Shaping a nanobody against an SCP2 domain

An arginine projects from a helix of the target, an SCP2 domain-containing protein from Solirubrobacterales, beside a surface made largely of leucine, alanine and proline. The binder is a nanobody of 116 residues. All structures here, and every gain, loss or lack of effect, are estimated by computation rather than measured.

Target sequence: MAAEPQVRLGALAPESLAPAVLALVRAGAAREPVLARDLSATVVLRFLEGFPAVRLEFTGASVTVGDHEVLGAPRSVDLTVTGRLPDVLLLVSVPQAAGLPLPSGPRGRAAVARLADGRIELDGPLRLGRRLLTLLAIPA

Starting nanobody: QVQLVESGGGLVQPGGRLRLSCAASGFTSPPFVSQWYRQSPGTERELVAAIYWNGGRTDYGDSVKGRFTISRDNAKTTVYLEMNSLKPEDTATYYCSALDSSGNYWGRGTQVTVSS

Predicted starting complex, target first:
């Protein structure tokens, strides 16, 4: 039905994680093209280790993934996700339902704990966070 | 320390084929995702292919679907890109990239030139 949005790599800083995040976004948009078009939001991923923050700009027809500090000023930021890289990778790699990690097995329980104890923090609407996780997750 | 080294680039005629290799050292476990990017002068880097070690899933850029294949050696952290039906627009520097829990790493690139 709906065409898959165009996913583009934006401006990058040294040590950028944006190319790897771009891969997740492309895989998710291919799997869930309607979700990707409907997000219509600006998301920032912040990493406690000090990697440059990654911005995802969903505009309907396209998604731009690049480094927040070197991209131009956004109109707004709808969701900020903050955590350490290993915790974020855990979150996107475990089974999920409705945009939440399932507590199935040791890895699933760990992912649930990271959200519950704040090691992964979401600042913005919960519904947007769940839709984002649905898009980015790569379940086994 | 992690190092990624690409090889297999070169000059090839349109319609030809090449196989790129990305040899990784210094990883203690398979990367979460390994990728090939390419870049031509005056353009931004473009995703070519990705392979995820949790489940073996792959993904491809629109311009290479059906012509390129990414794969990996399960016993080593070597990633391959098989390139078939090459076109002049595939001319670029090809970069290997890999992400693990400590960061994202790049190779220095290998040149592929498709020309008569």
């Amino acid at each position: 039905m709906a065409a898959e949005p165009q996913v583009r790599l934006g401006a990058l800083a040294p040590e950028s994680l944006a190319p790897a995040v771009l891969a997740l976004v492309r895989a998710g948009a291919a799997r869930e093209p309607v979700l990707a078009r409907d997000l219509s939001a600006t998301v920032v991923l912040r990493f406690l280790e000090g990697f440059p923050a990654v911005r995802l700009e969903f505009t309907g027809a396209s998604v731009t993934v690049g480094d927040h500090e070197v991209l131009g000023a956004p109109r707004s930021v709808d969701l900020t996700v903050t955590g350490r890289l290993p915790d974020v990778l855990l979150l996107v790699s475990v089974p999920q339902a409705a945009g939440l990690p399932l507590p199935s097995g040791p890895r699933g329980r760990a992912a649930v704990a990271r959200l519950a104890d704040g090691r992964i923090e979401l600042d913005g609407p919960l519904r947007l966070g769940r839709r984002l996780l649905t898009l980015l997750a790569i379940p086994a | 320390q992690v190092q990624l080294v690409e090889s297999g680039g070169g000059l090839v005629q349109p319609g030809g084929r090449l196989r790129l290799s990305c040899a990784a050292s210094g990883f203690t476990s398979p990367p979460f995702v390994s990728q090939w990017y390419r870049q031509s002068p005056g353009t931004e880097r473009e995703l070519v292919a990705a392979i995820y070690w949790n489940g073996g899933r792959t993904d491809y850029g629109d311009s290479v679907k059906g012509r390129f294949t990414i794969s990996r050696d399960n016993a080593k952290t070597t990633v391959y890109l098989e390139m078939n039906s090459l076109k002049p627009e595939d001319t670029a520097t090809y970069y290997c990239s890999a992400l693990d829990s400590s960061g994202n790493y790049w190779g220095r690139g290998t040149q592929v030139t498709v020309s008569s």

Residues are numbered sequentially along each chain, without an antibody numbering scheme. In the starting model, the target's Arg26 forms salt bridges with the nanobody's Asp59 and Asp62. Framework residues Tyr37, Leu47 and Trp106 lie along the same target helix, while Phe32 in CDR1 meets the target's Leu89, Val92 and Ile138. All mutations are in the nanobody. Each mutant is made from, and compared with, the best sequence so far, called the working design.

Ser101Ile, in CDR3, scores far below the starting design. The serine rests against the target's Pro86, and the mutant cannot be placed reliably on the target. A branched side chain may need more room than this spot offers.

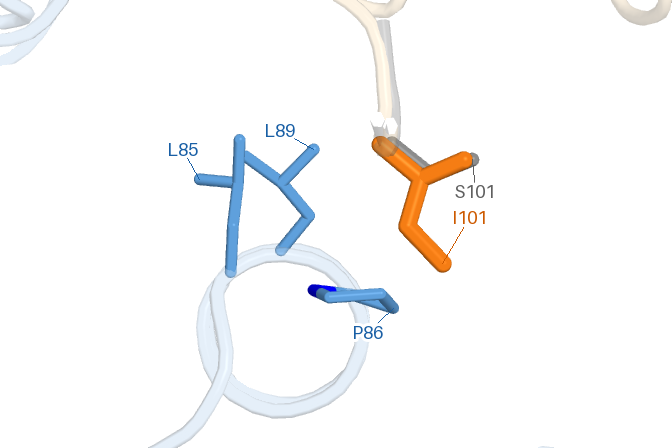
Ser101Ile overlaid on the earlier pose near target Leu85, Pro86 and Leu89, with the old side chain gray, the new one orange and target residues blue. These views use one predicted model apiece and draw its polar contacts as dashes; the text follows the consensus of the predictions, so the two can differ.

Asp59Tyr, in CDR2, is predicted to weaken binding greatly. The aspartate pairs with the target's Arg26 and hydrogen bonds to the backbone of its Ala27. Tyrosine is larger and cannot form the salt bridge, which may be why no convincing complex emerges.

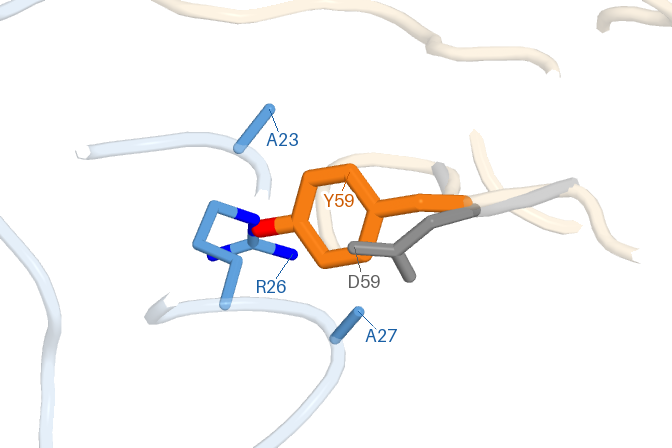
Asp59Tyr overlaid on the earlier pose near target Ala23, Arg26 and Ala27.

Asn104Leu, in CDR3, ranks far better. Asparagine only grazes the target's Ser16, Leu17 and Ala20, whereas leucine settles against Leu17, Pro19 and Ala20. Covering this nonpolar patch with hydrocarbon instead of an amide probably accounts for the gain. This mutant becomes the working design.

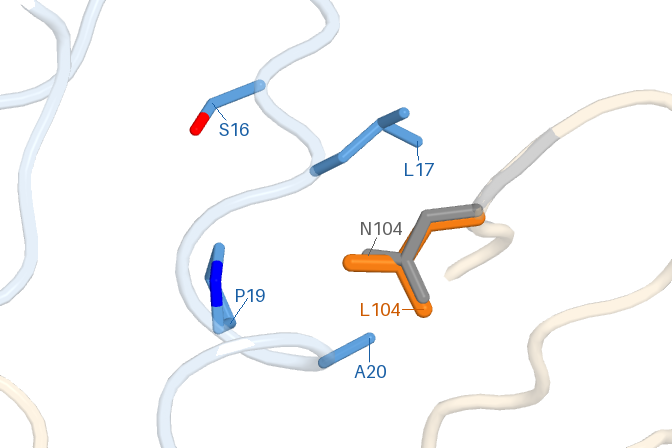
Asn104Leu with target Ser16, Leu17, Pro19 and Ala20.

With Trp53Thr/Leu104Ile, predicted binding is sharply reduced. In CDR2, tryptophan lies against the target's Ser93 and Ala140, but the small threonine finds no lasting partner. Isoleucine, which branches closer to the backbone than leucine, keeps Leu17 on the target but gives up Pro19 and Ala20. Either loss could be responsible, and minor gains elsewhere do not compensate.

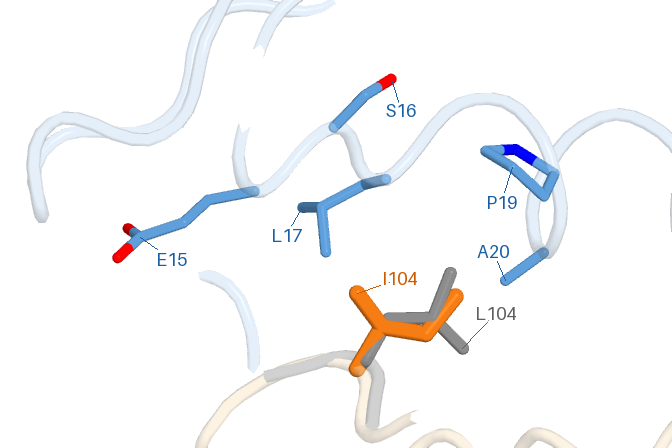
Leu104Ile with target Leu17, Pro19 and Ala20.

Gly103Val ranks far worse than the working design. This CDR3 glycine just brushes the target's Leu17, Phe51 and Leu85, and with valine the modelled placement becomes uncertain. The neighbors are hydrophobic, but the loop may need glycine's small size or backbone freedom.

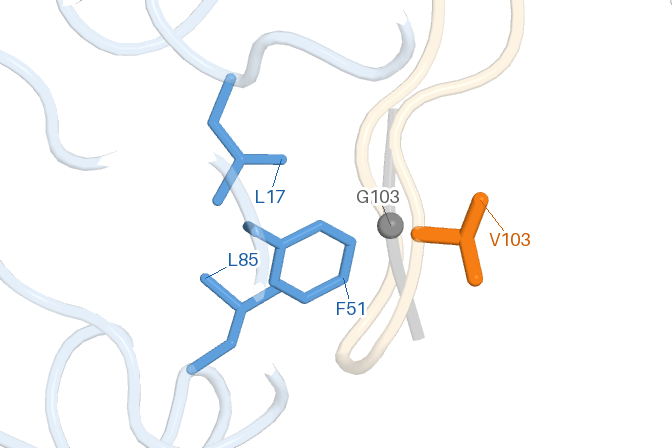
Gly103Val overlaid on the earlier pose near target Leu17, Phe51 and Leu85.

Leu104Trp is predicted to weaken binding substantially. Leucine's fit against the target's Leu17, Pro19 and Ala20 gives way to a complex with no dependable arrangement. The indole ring is probably too bulky for this patch.

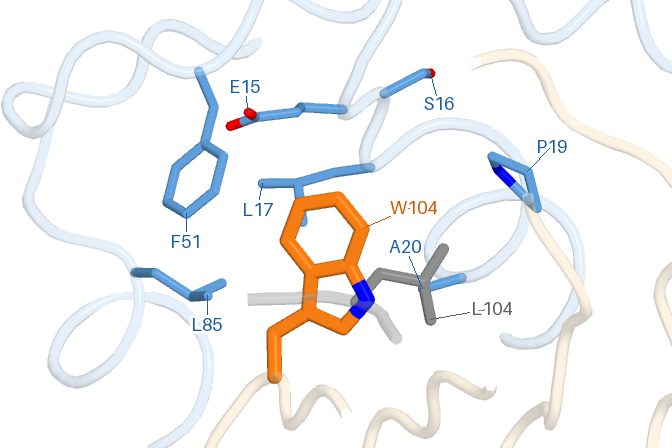
Leu104Trp with target Leu17, Pro19, Ala20 and their neighbors.

Gln35Tyr/Ser101Thr scores far below the working design. Gln35 in CDR1 lightly touches the target's Pro19, Ala20 and Ala23, and Ser101 sits against its Pro86. Both replacements add bulk, so crowding is plausible, but the mutant has no reliable pose and the two effects cannot be separated.

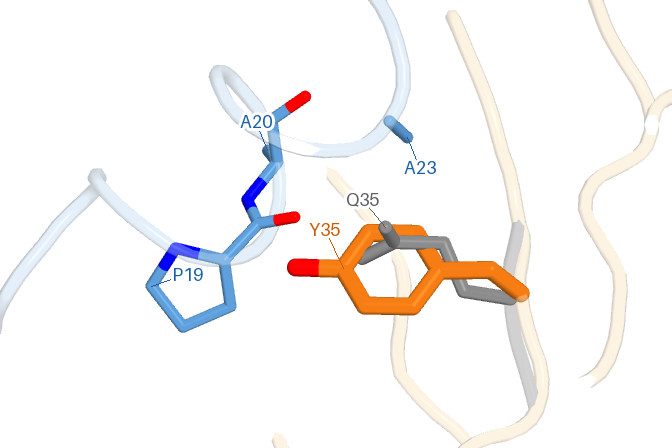
Gln35Tyr overlaid on the earlier pose near target Pro19, Ala20 and Ala23.

For Phe32Leu, predicted binding is greatly reduced. In the working design the phenyl ring spans the target's Leu24, Leu89 and Val92, while leucine reaches only Ile138. The nanobody's Leu47, Trp53 and Asn54 also lose contacts, suggesting that the ring helps seat the wider interface.

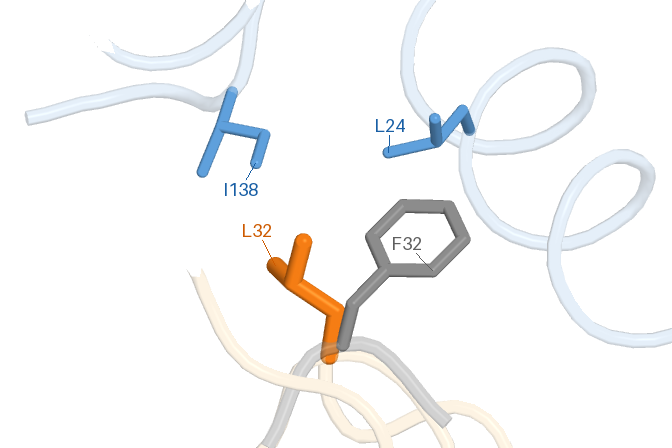
Phe32Leu with target Leu24 and Ile138, the earlier binder overlaid on the mutant's pose.

Gly55Ser/Ser101Gly ranks better. In CDR2, Gly55 has no steady partner, but serine meets the target's Ala140. Gly101 trades the serine's contact with Pro86 for a light approach to the target's Leu85, Pro86 and Leu89. Elsewhere, the nanobody's Leu99 gains Leu89, its Trp53 leaves Ser93, and its Asn54 exchanges a hydrogen bond to the Pro139 backbone for contact with Ala140. CDR3 may now sit more comfortably, although this comparison cannot divide the credit. Both mutations join Leu104 in the working design.

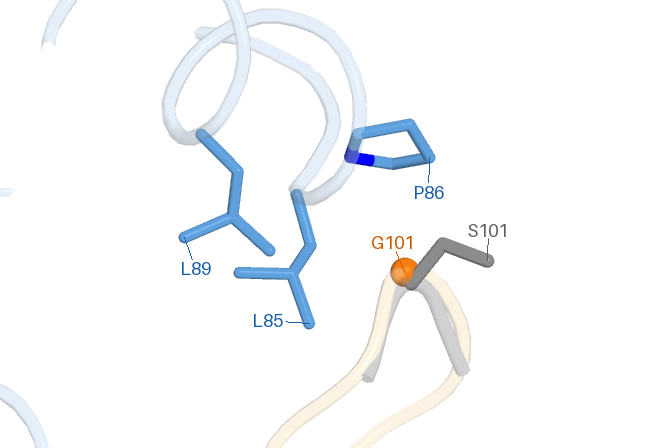
Ser101Gly with target Leu85, Pro86 and Leu89.

Phe32Tyr scores far below this design. Like leucine, tyrosine touches Ile138 instead of the target's Leu24, Leu89 and Val92, and the salt bridge from the nanobody's Asp62 to Arg26 disappears. The added hydroxyl probably fits poorly among these nonpolar side chains.

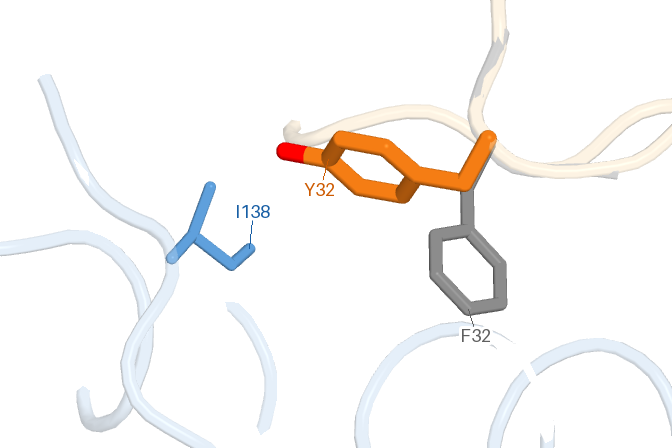
Phe32Tyr with target Ile138, the earlier binder overlaid on the mutant's pose.

Ser55Tyr is predicted to weaken binding markedly. Tyrosine keeps the serine's contact with the target's Ala140 and adds Pro139, while the nanobody's Asn54 loses Ala140. The ring may displace its neighbor, but these modest changes do not explain so large a drop.

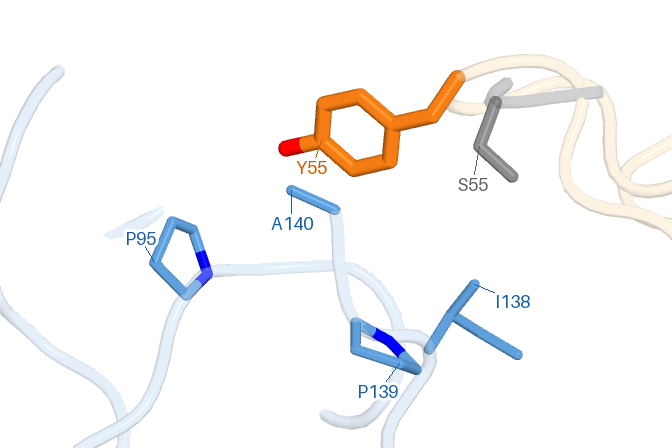
Ser55Tyr with target Pro95, Ile138, Pro139 and Ala140.

Gly101Ser ranks far worse. Restoring serine beside the target's Leu85, Pro86 and Leu89 leaves no trustworthy model of the complex. Glycine therefore matters when Ser55 is present. Earlier designs accommodated Ser101, so a simple clash is an incomplete explanation.

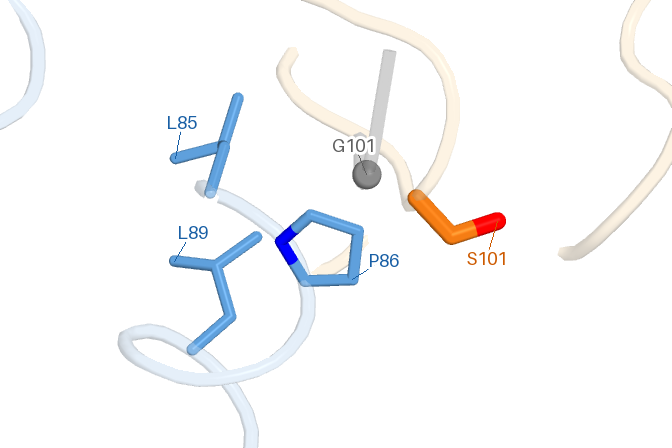
Gly101Ser overlaid on the earlier pose near target Leu85, Pro86 and Leu89.

With Ser55Phe/Asp59Arg, predicted binding is severely reduced. The nanobody adopts a different pose, in which Phe55 has no consistent contact to replace the target's Ala140. Arg59 forms a salt bridge with the target's Glu15, touches Phe51 and hydrogen bonds to the Gly50 backbone. Repulsion from Arg26, the aspartate's former partner, could drive this move, though the phenylalanine may contribute.

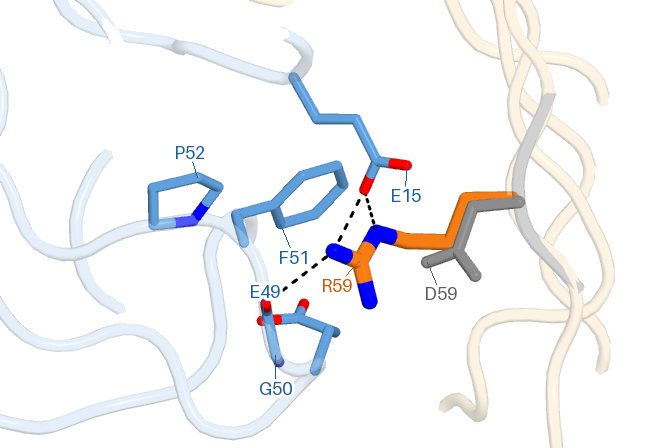
Asp59Arg with target Glu15, Gly50 and Phe51, the earlier binder overlaid on the mutant's pose.

Asp59Ala/Leu104Tyr also scores far below the working design. Alanine cannot pair with the target's Arg26 and lies by Glu15 instead. Tyrosine abandons the target's Leu17, Pro19 and Ala20 for Leu89. Either the lost charge or the larger ring might account for the result.

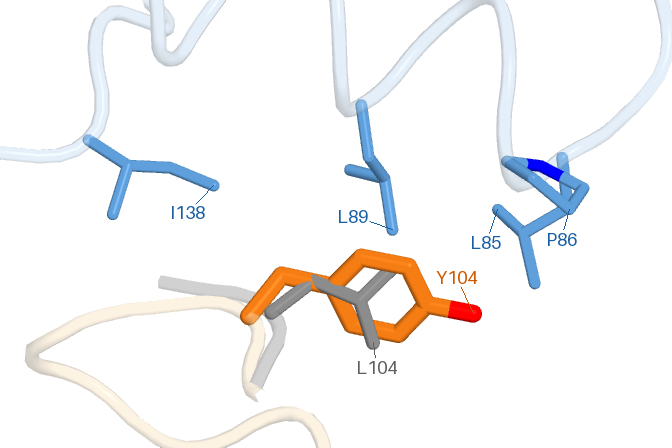
Leu104Tyr with target Leu85, Pro86, Leu89 and Ile138, the earlier binder overlaid on the mutant's pose.

Asn54Arg/Ser55Thr ranks much worse. In the working design, both original residues touch the target's Ala140, and Asn54 hydrogen bonds to the backbone of its Ile138. The mutant shifts, leaving Arg54 skimming the target's Pro14 and Glu15 and Thr55 against Glu15, while the nanobody's Phe32 loses Leu24 and Val92. The larger pair seems ill suited to the end of the target chain.

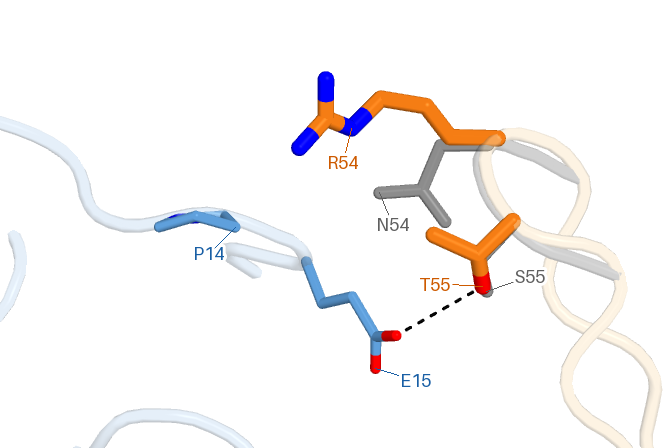
Asn54Arg/Ser55Thr with target Pro14 and Glu15, the earlier binder overlaid on the mutant's pose.

Gly101Tyr/Leu104Lys is predicted to weaken binding greatly. The mutant has no well-defined position on the target. In the original pose, it would put a large ring near the target's Pro86 and a charge on the nonpolar patch of Leu17, Pro19 and Ala20, and either could be disruptive.

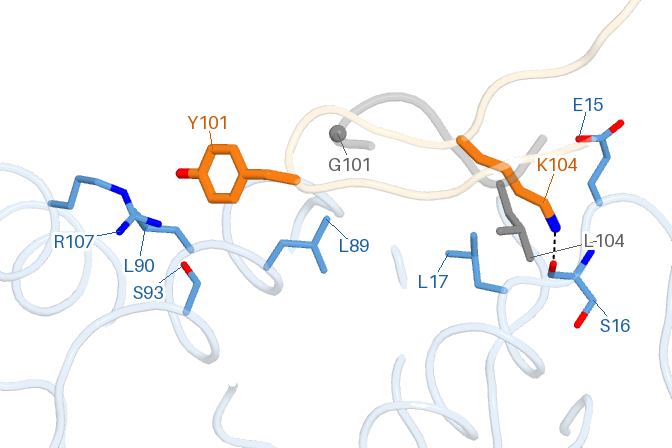
Gly101Tyr/Leu104Lys with target Leu17, Leu89, Ser93 and their neighbors.

With Tyr52Phe, in CDR2, predicted binding is improved. Tyrosine hydrogen bonds to the backbone of the target's Ala23 and Leu24 and lies against Leu24 and Ile138. Phenylalanine gives up those bonds but makes nonpolar contact with Ala23, Leu24, Ala27 and Ile138. The gain comes even though the nanobody's Asp62 no longer pairs with Arg26, suggesting that a snug ring is worth more here than a hydroxyl. The mutation is kept.

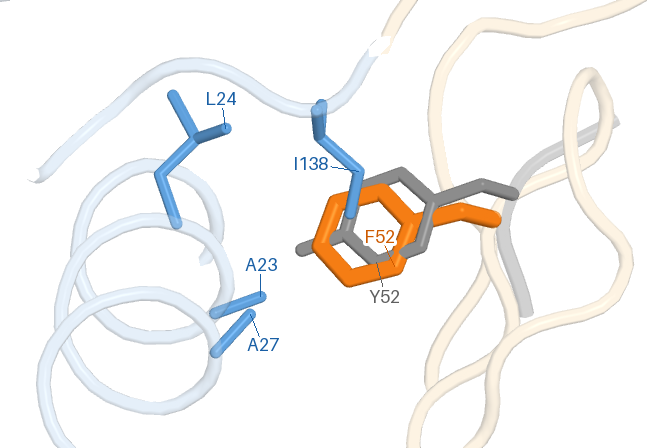
Tyr52Phe with target Ala23, Leu24, Ala27 and Ile138.

The best design overall is Tyr52Phe/Gly55Ser/Ser101Gly/Asn104Leu. It ranks far better than the starting nanobody, and its interface is predicted with confidence.

Final nanobody: QVQLVESGGGLVQPGGRLRLSCAASGFTSPPFVSQWYRQSPGTERELVAAIFWNSGRTDYGDSVKGRFTISRDNAKTTVYLEMNSLKPEDTATYYCSALDGSGLYWGRGTQVTVSS

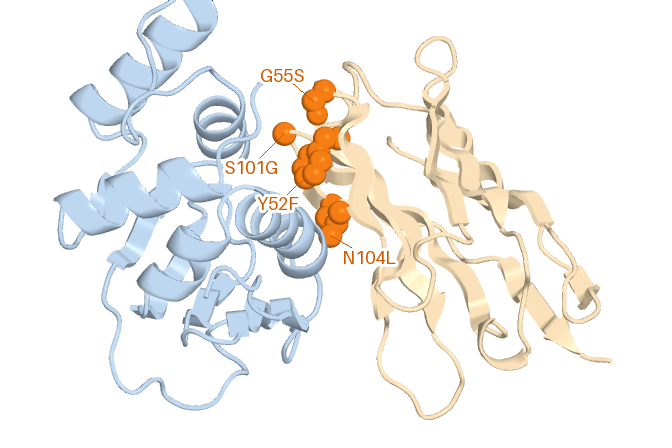
The final complex, with the target pale blue, the nanobody pale orange and side chains that differ from the start shown as orange spheres.

Against this target, the predictions favor closely fitted nonpolar side chains alongside a salt bridge to Arg26. They favor phenylalanine at nanobody position 32, facing the target's Leu24, Leu89, Val92 and Ile138, and at position 52, facing Ala23, Leu24, Ala27 and Ile138. Leucine at 104 suits the target's Leu17, Pro19 and Ala20, and aspartate at 59 supplies the charge for Arg26. The nanobody's Tyr37, Leu47, Tyr60, Leu99 and Trp106 also support the modelled interface, although no mutant tests them.

The predictions also favor glycine at nanobody positions 101 and 103, and the compact Asn54 and Ser55 near the end of the target chain. They argue against added bulk at 55, 101 or 103, a hydroxyl on the ring at 32 or 52, an aromatic residue at 104, and removal of the negative charge at 59.